Editing a nanobody against a hemerythrin-like protein

The target is a hemerythrin-like domain-containing protein from Arhodomonas sp. KWT, possibly just one domain of it. The site is a largely helical surface, with nonpolar side chains set among charged ones.

Target sequence: MGFLHQLREEQAAIRERLDALERGLAAFHAADHPDARALHDDTLALVQALLPHHVHETQALARCLAAHEGNGRAEALRRAAERVLECGQALLEQLEDIEEDIVIPRDRLPTLGERFITVTREQLRREEQELLDAAEDTLSAGEWRRLAKSHTGATADRG

Starting nanobody: QVQLVESGGGLAKPGGSLRLSCVATGTDISLNNAGWYRQAPGKDRELVAEITPFGRTNYADSVKGRFTISRDDAKNAVYLQMSDLKSEDTAVYYCNIRNGYPPSRRLPKIDYWGQGTRVTVSS

A model of the two together, with the target as the first chain:
């Protein structure tokens, strides 16, 4: 299925970015003269990838499932996605403060980084082990075709 | 160039309905906050309704239960369904598109406004 294949490719790309961010945070903590700009750019790119992934892909899929099971899963996924993005924003704000030479507690950046990575990995796990499995078991071929058309139109025609 | 083109305003009777549309060109608005504001003569512009990329909505108390904001990202559009219209709803209505997440200090701030569409409610 084209929609599902693209969704799994997005998940894999997000995981690679998370792994790189985790390594970058460890290197930043160990460095004598750490550079917050690279971490900021990596974090921003990840947040910019996560937002359309959640809005266009996982929420669309969860809404289709809601016709079969009610809206509980869609609401839970939405709340979790918002938490992920709030954590990413908090990390970005801290990195921007560091770049502006604002003094911060030593453990603040590692704490924010670990939180963001942890909640994002859990969201991806929930997508794969709960959302995608349910969708493959439940959605009709017609529903998959409608998702593929809506997804292509939403992303391709705007620019 | 980003443009927000509003339509659907006009004259309505009390209790009537109108549907406002805002279509964006020059940018994809699906990842932004969107909203409708209004300004009556001699008054400050006020928020009517707003909607996040996730579909969470917020309404002014004066319109709750009567107005519904929605978005159609495939059409790059935002809508305001107005029902049970009252004379105090008479105003120019403006579409607004702005960043949904607090903007990074490293990105340009987005805050686009439409030209406005006039709604008049009178018997």
């Amino acid at each position: 299925m084209g929609f599902l294949h693209q969704l799994r490719e997005e998940q894999a790309a997000i995981r690679e970015r998370l792994d790189a961010l985790e390594r970058g945070l460890a290197a930043f903590h160990a460095a004598d003269h750490p550079d917050a700009r690279a971490l900021h750019d990596d974090t921003l790119a990840l947040v910019q990838a996560l937002l359309p992934h959640h809005v266009h892909e996982t929420q669309a899929l969860a809404r289709c499932l809601a016709a079969h099971e009610g809206n509980g899963r869609a609401e839970a996924l939405r709340r979790a996605a918002e938490r992920v993005l709030e954590c990413g924003q908090a990390l970005l704000e801290q990195l921007e403060d560091i770049e502006e030479d604002i003094v911060i507690p030593r453990d603040r950046l590692p704490t924010l980084g670990e939180r963001f990575i942890t909640v994002t990995r859990e969201q991806l796990r929930r997508e794969e082990q709960e959302l995608l499995d349910a969708a493959e078991d439940t959605l009709s071929a017609g529903e998959w075709r409608r998702l593929a058309k809506s997804h292509t139109g939403a992303t391709a025609d705007r620019g | 160039q980003v443009q927000l083109v509003e339509s659907g305003g006009g004259l309505a009777k009390p209790g009537g309905s109108l549907r406002l549309s805002c279509v964006a060109t020059g940018t994809d608005i699906s990842l932004n906050n969107a909203g409708w504001y209004r300004q009556a003569p001699g008054k400050d512009r006020e928020l009517v309704a707003e909607i996040t990329p996730f579909g969470r909505t917020n309404y002014a108390d004066s319109v709750k239960g009567r107005f519904t904001i929605s978005r159609d990202d495939a059409k790059n559009a935002v809508y305001l369904q107005m029902s049970d219209l009252k004379s105090e709803d008479t105003a120019v209505y403006y579409c607004n598109i702005r960043n949904g997440y607090p903007p990074s200090r490293r990105l340009p701030k987005i805050d686009y406004w439409g030209q406005g569409t006039r709604v008049t409610v009178s018997s």

Numbering runs sequentially along each chain, with no antibody scheme. All structures here are computed, as is every verdict on whether binding improves, weakens or holds. Each step is compared with the working design, the best one so far.

We begin with S104F/R105H in CDR3, which is expected to hurt. Binder S104 hydrogen bonds to target H40 and E96, while R105 forms salt bridges with target E96, D97 and E100. F104 only grazes target Q89, and H105 holds on to E96 alone. The lost polar contacts may explain it, but the two edits can't be separated here.

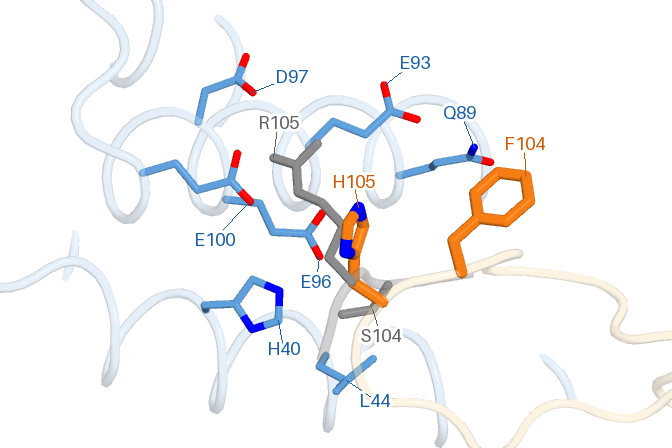
S104F/R105H near target H40, E96, D97 and E100, with old side chains gray, new ones orange and target residues blue. Each close-up shows one of several predicted models, with close polar atoms joined by dashes; the description keeps to bonds found in a majority of the models.

P102I, also in CDR3, is predicted to be advantageous and enters the working design. Both side chains merely brush target Q89, so the benefit may be indirect, with the loop resettling once proline's constraint is gone. Binder Y101 now reaches target V47, and R106 trades its contact with target H40 and an unfavorable approach to R37 for a salt bridge with E100.

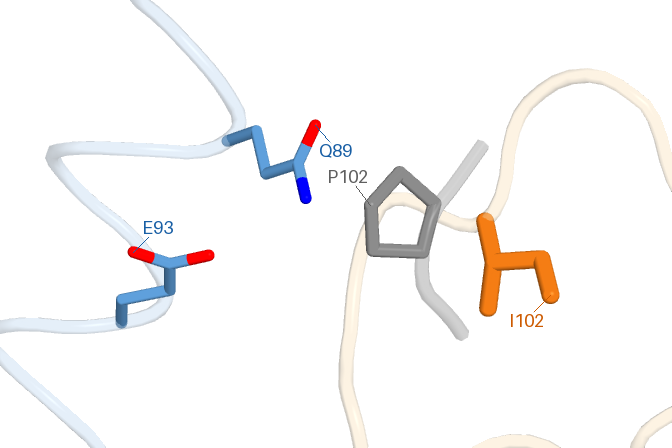
P102I beside target Q89 and E93.

In CDR1, L31W is expected to hurt. Leucine rests against target L51, P52 and V55, whereas tryptophan misses P52. The larger ring probably fits this nonpolar patch less well.

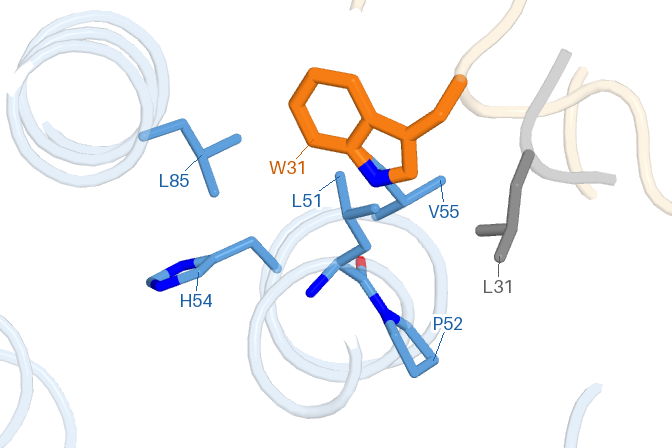
L31W with target L51, P52 and V55.

The pair P53G/R105F is predicted to be very damaging. Binder P53, in CDR2, had been touching target V55, and R105 had been pairing with target E96, D97 and E100. The variant has no reliable docked position, so either a looser CDR2 or a greasy ring among acids could be responsible.

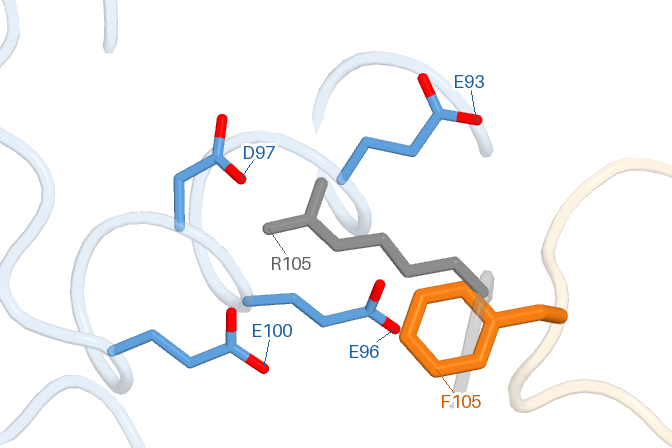
R105F near target E96, D97 and E100.

Y101F is predicted to be tolerated, with no gain, so tyrosine stays. Phenylalanine keeps the CDR3 contacts with target V47, L85 and Q89, losing only the hydrogen bond to the L85 backbone. The ring seems to matter more than its hydroxyl.

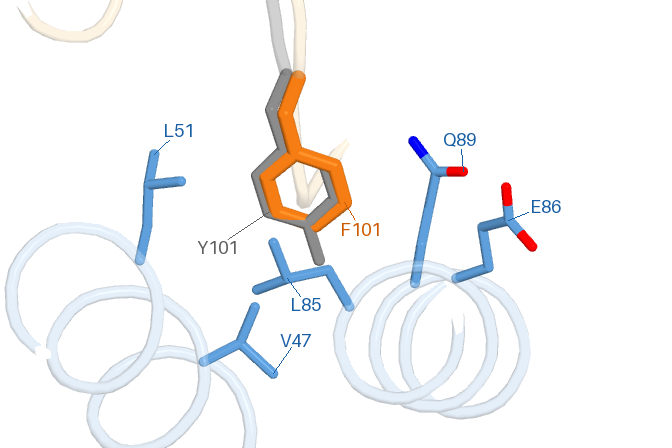
Y101F among target V47, L85 and Q89.

S104K is expected to hurt. Serine's hydrogen bond to target E96 gives way to a glancing contact, and binder Y101 and P103 lose their hold on target V47 and L44, respectively. Although lysine looks attractive near an acid, a short side chain apparently suits this spot better.

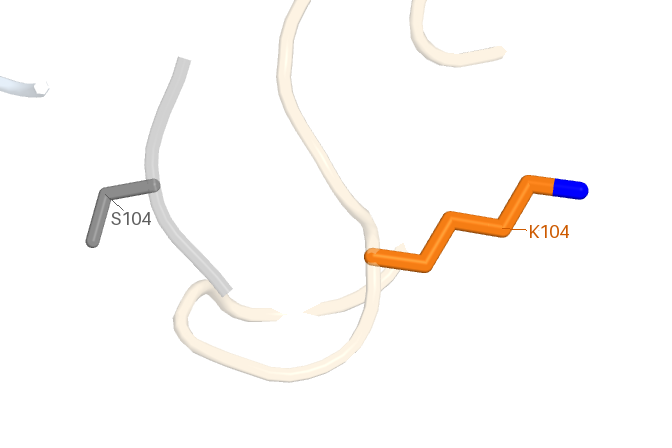
S104K, with the old binder laid onto the new pose and no target residue close enough to draw.

In CDR2, F54E is predicted to be tolerated but no better, and is not kept. Phenylalanine lies against target L51, H54, V55, R78, A81 and L85, while glutamate makes just a backbone hydrogen bond to target R63. Perhaps a negative charge near the target's arginines offsets the lost packing, though no salt bridge appears.

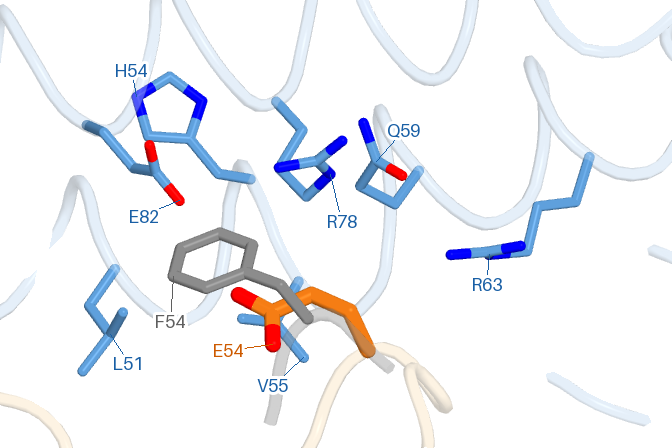
F54E with target L51, V55, R63 and R78.

Next door, G55Y is expected to make no real difference. Neither residue touches the target consistently, so the ring adds nothing evident, and glycine stays.

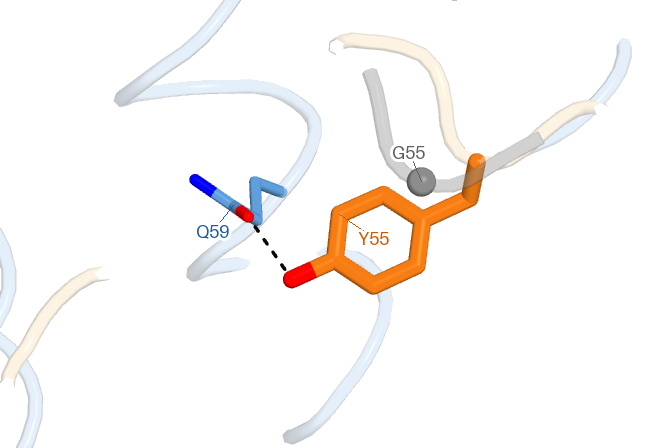
G55Y near target Q59.

L31K/R106N is expected to hurt badly, and no convincing complex emerges. It puts a charge where binder L31 met target L51, P52 and V55, and removes the arginine that paired with target E99 and E100. Either could be costly.

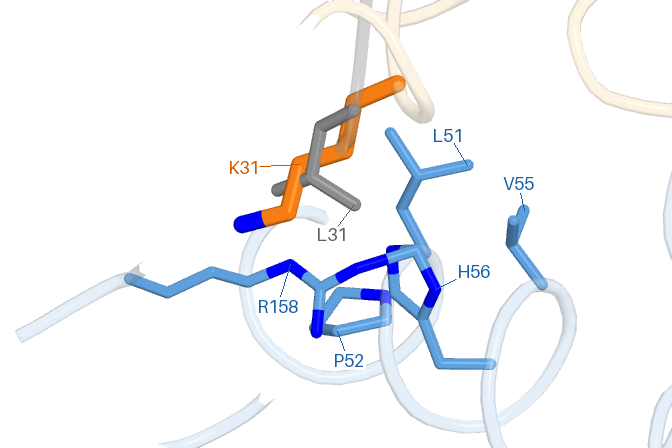
L31K with target L51, P52, V55 and H56.

For S30A/F54V, the prediction is a damaging change. Binder position 30, in CDR1, goes from faint contact to none that lasts. V54 reaches target R78 and E82 but leaves the nonpolar residues that phenylalanine covered, and binder L31 and P53 come off target V55. Lost packing is plausible, although the valine is not tested alone.

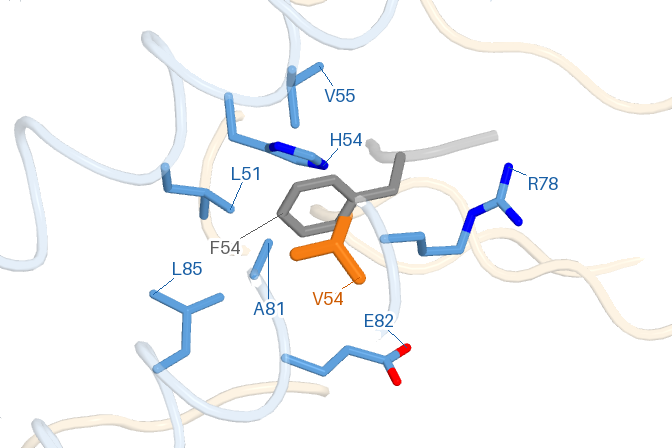
S30A/F54V, showing position 54 with target L51, R78, E82 and L85.

F54R is predicted to be severely damaging, leaving no trustworthy binding geometry. Glutamate was tolerated in place of the same ring, so lost packing alone is an unlikely explanation. Repulsion from target R63 and R78 would fit both results.

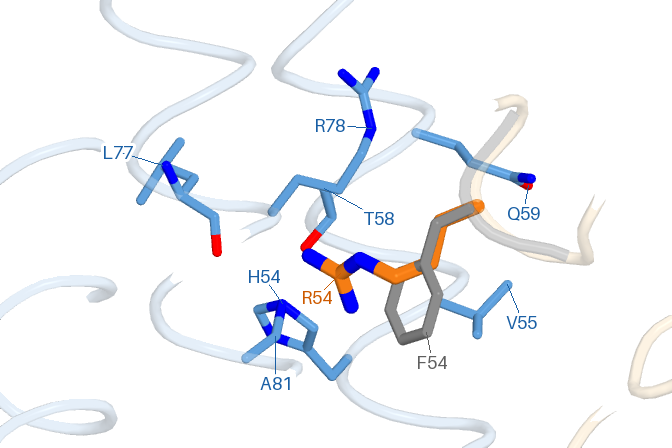
F54R laid onto the earlier design's pose, near target H54, V55 and R78.

Back in CDR3, P103R is expected to help and is carried forward. Proline sat against target L44 and V47, whereas the arginine makes a backbone hydrogen bond to target Q89. Binder I102 takes over contact with V47, and Y101 picks up a hydrogen bond to target E82. This suggests a better-seated loop, despite binder R105 losing its salt bridge to target D97.

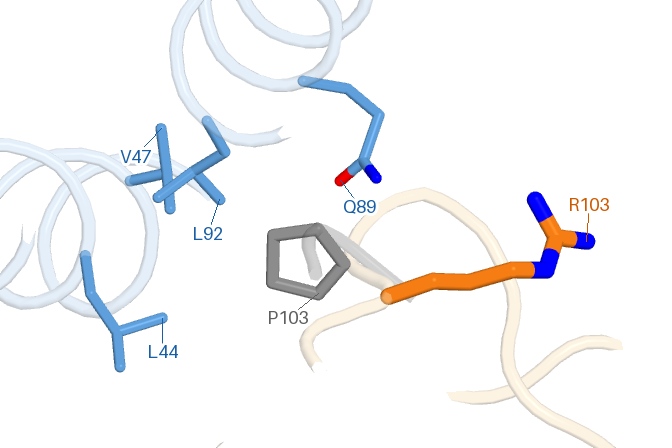
P103R with target L44, V47 and Q89.

F54Y is predicted to be damaging. Tyrosine keeps phenylalanine's contacts, adds target L51 and hydrogen bonds to target H54, while binder P53 slips off target V55. These contacts don't readily explain the outcome.

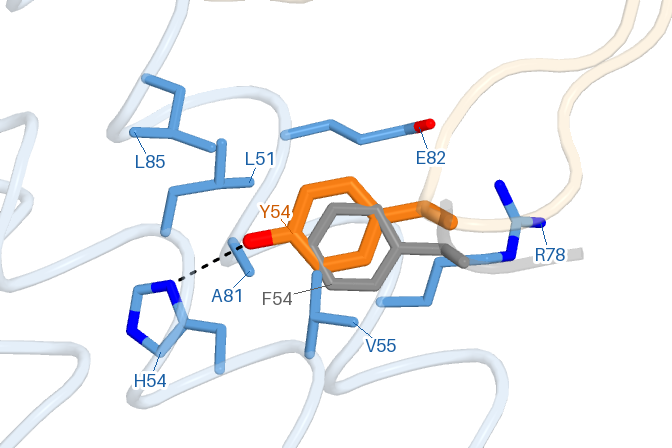
F54Y among target L51, H54, V55 and L85.

With S30N/G55D, the change is expected to help, and both edits join the working design. Binder N30 gives up serine's hydrogen bond to target H56, but D28 now bonds to that histidine and forms a salt bridge with target R158. Where glycine had no lasting contact, D55 pairs with target R63 and R78. That charge match is an appealing explanation, though neither edit is tested alone.

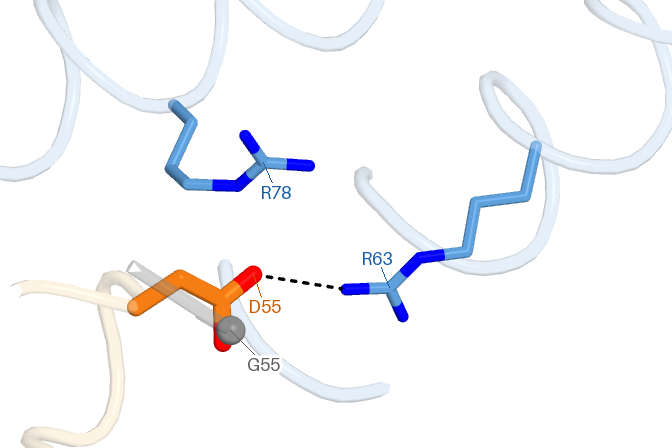
G55D with target R63 and R78.

Y101F/R103L is expected to hurt. F101 still touches target L51 and L85. Binder R103, which by now has a salt bridge to target E93 as well as its Q89 contacts, loses these as leucine, lying against target V47 and Q48 instead. Suspicion falls on R103L, since Y101F alone was tolerated, albeit in an earlier design.

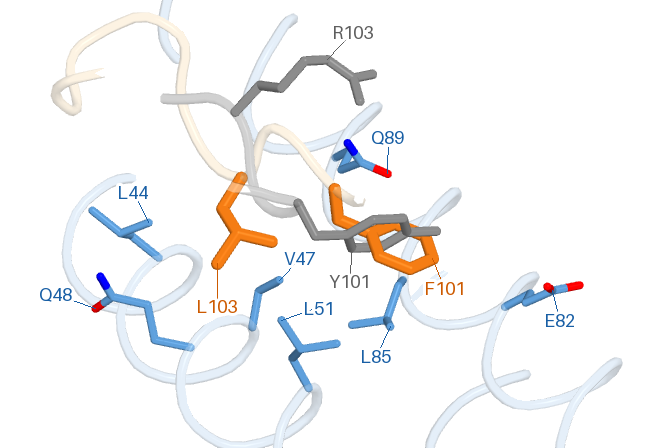
Y101F/R103L with target V47, Q48, L85 and Q89.

In CDR1, D28Y/N30Q is predicted to be damaging. Q30 gains a hydrogen bond to target H56, but Y28 only leans on that histidine and drops aspartate's salt bridge to target R158. Binder framework residue D73 also loses hydrogen bonds to H56 and R158. The gain probably fails to cover those losses.

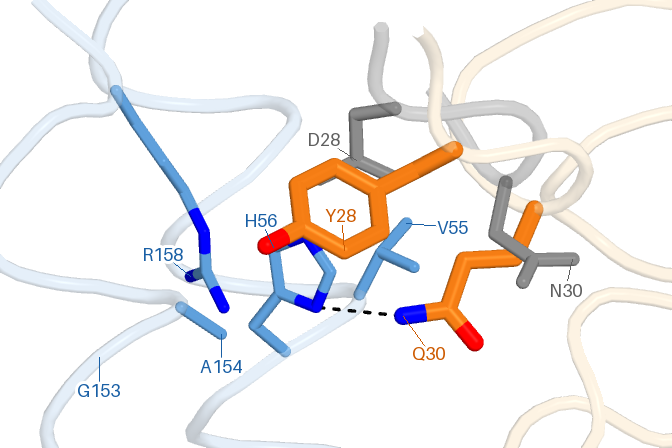
D28Y/N30Q near target V55, H56 and R158.

R105H on its own is predicted to be tolerated, without improvement, so arginine stays. Histidine preserves the contacts with target E96 and replaces the E100 salt bridge with a hydrogen bond. This points toward S104F as the trouble in the first step, though the surrounding loop has since changed.

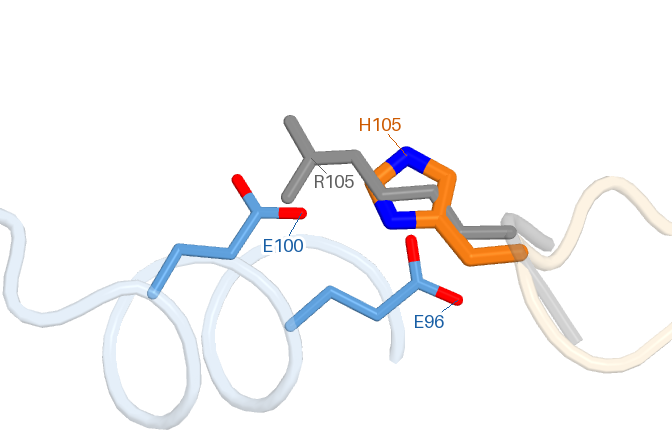
R105H beside target E96 and E100.

The best design overall carries S30N/G55D/P102I/P103R and is predicted to be far better than the start, with a confidently modelled interface.

Final nanobody: QVQLVESGGGLAKPGGSLRLSCVATGTDINLNNAGWYRQAPGKDRELVAEITPFDRTNYADSVKGRFTISRDDAKNAVYLQMSDLKSEDTAVYYCNIRNGYIRSRRLPKIDYWGQGTRVTVSS

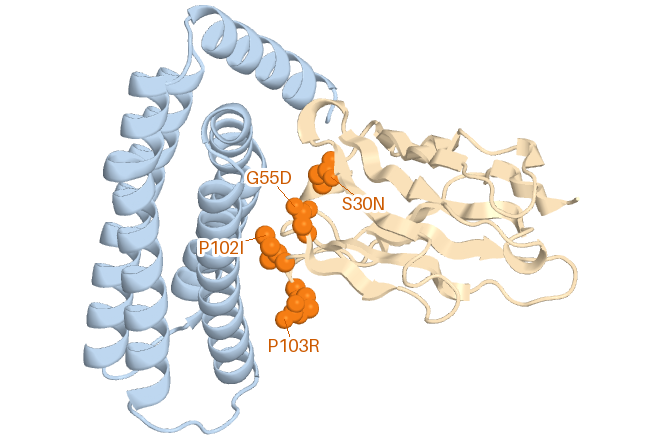
The whole final complex, with the target pale blue, the binder pale orange and side chains that differ from the start as orange spheres.

So what does this target want? The predictions favor a nonpolar center: binder L31 against target L51, P52 and V55, I102 against target V47 and L51, and an aromatic ring at binder 101 against target L51 and L85. Phenylalanine suits binder 54, although glutamate was tolerated there.

Around that center, they favor matching charges. Binder D28 and D73 meet target H56 and R158, and D55 meets target R63 and R78. In CDR3, R103, R105 and R106 face the target's acids, including E93, E100 and E99, with histidine acceptable at 105 and a small serine at 104 bonding to target E96.

The predictions argue against arginine or tyrosine at binder 54, tryptophan at 31, lysine at 104 and keeping the prolines at 102 and 103. Replacing D28, R103 or R106 also looks risky, though that evidence comes only from paired edits.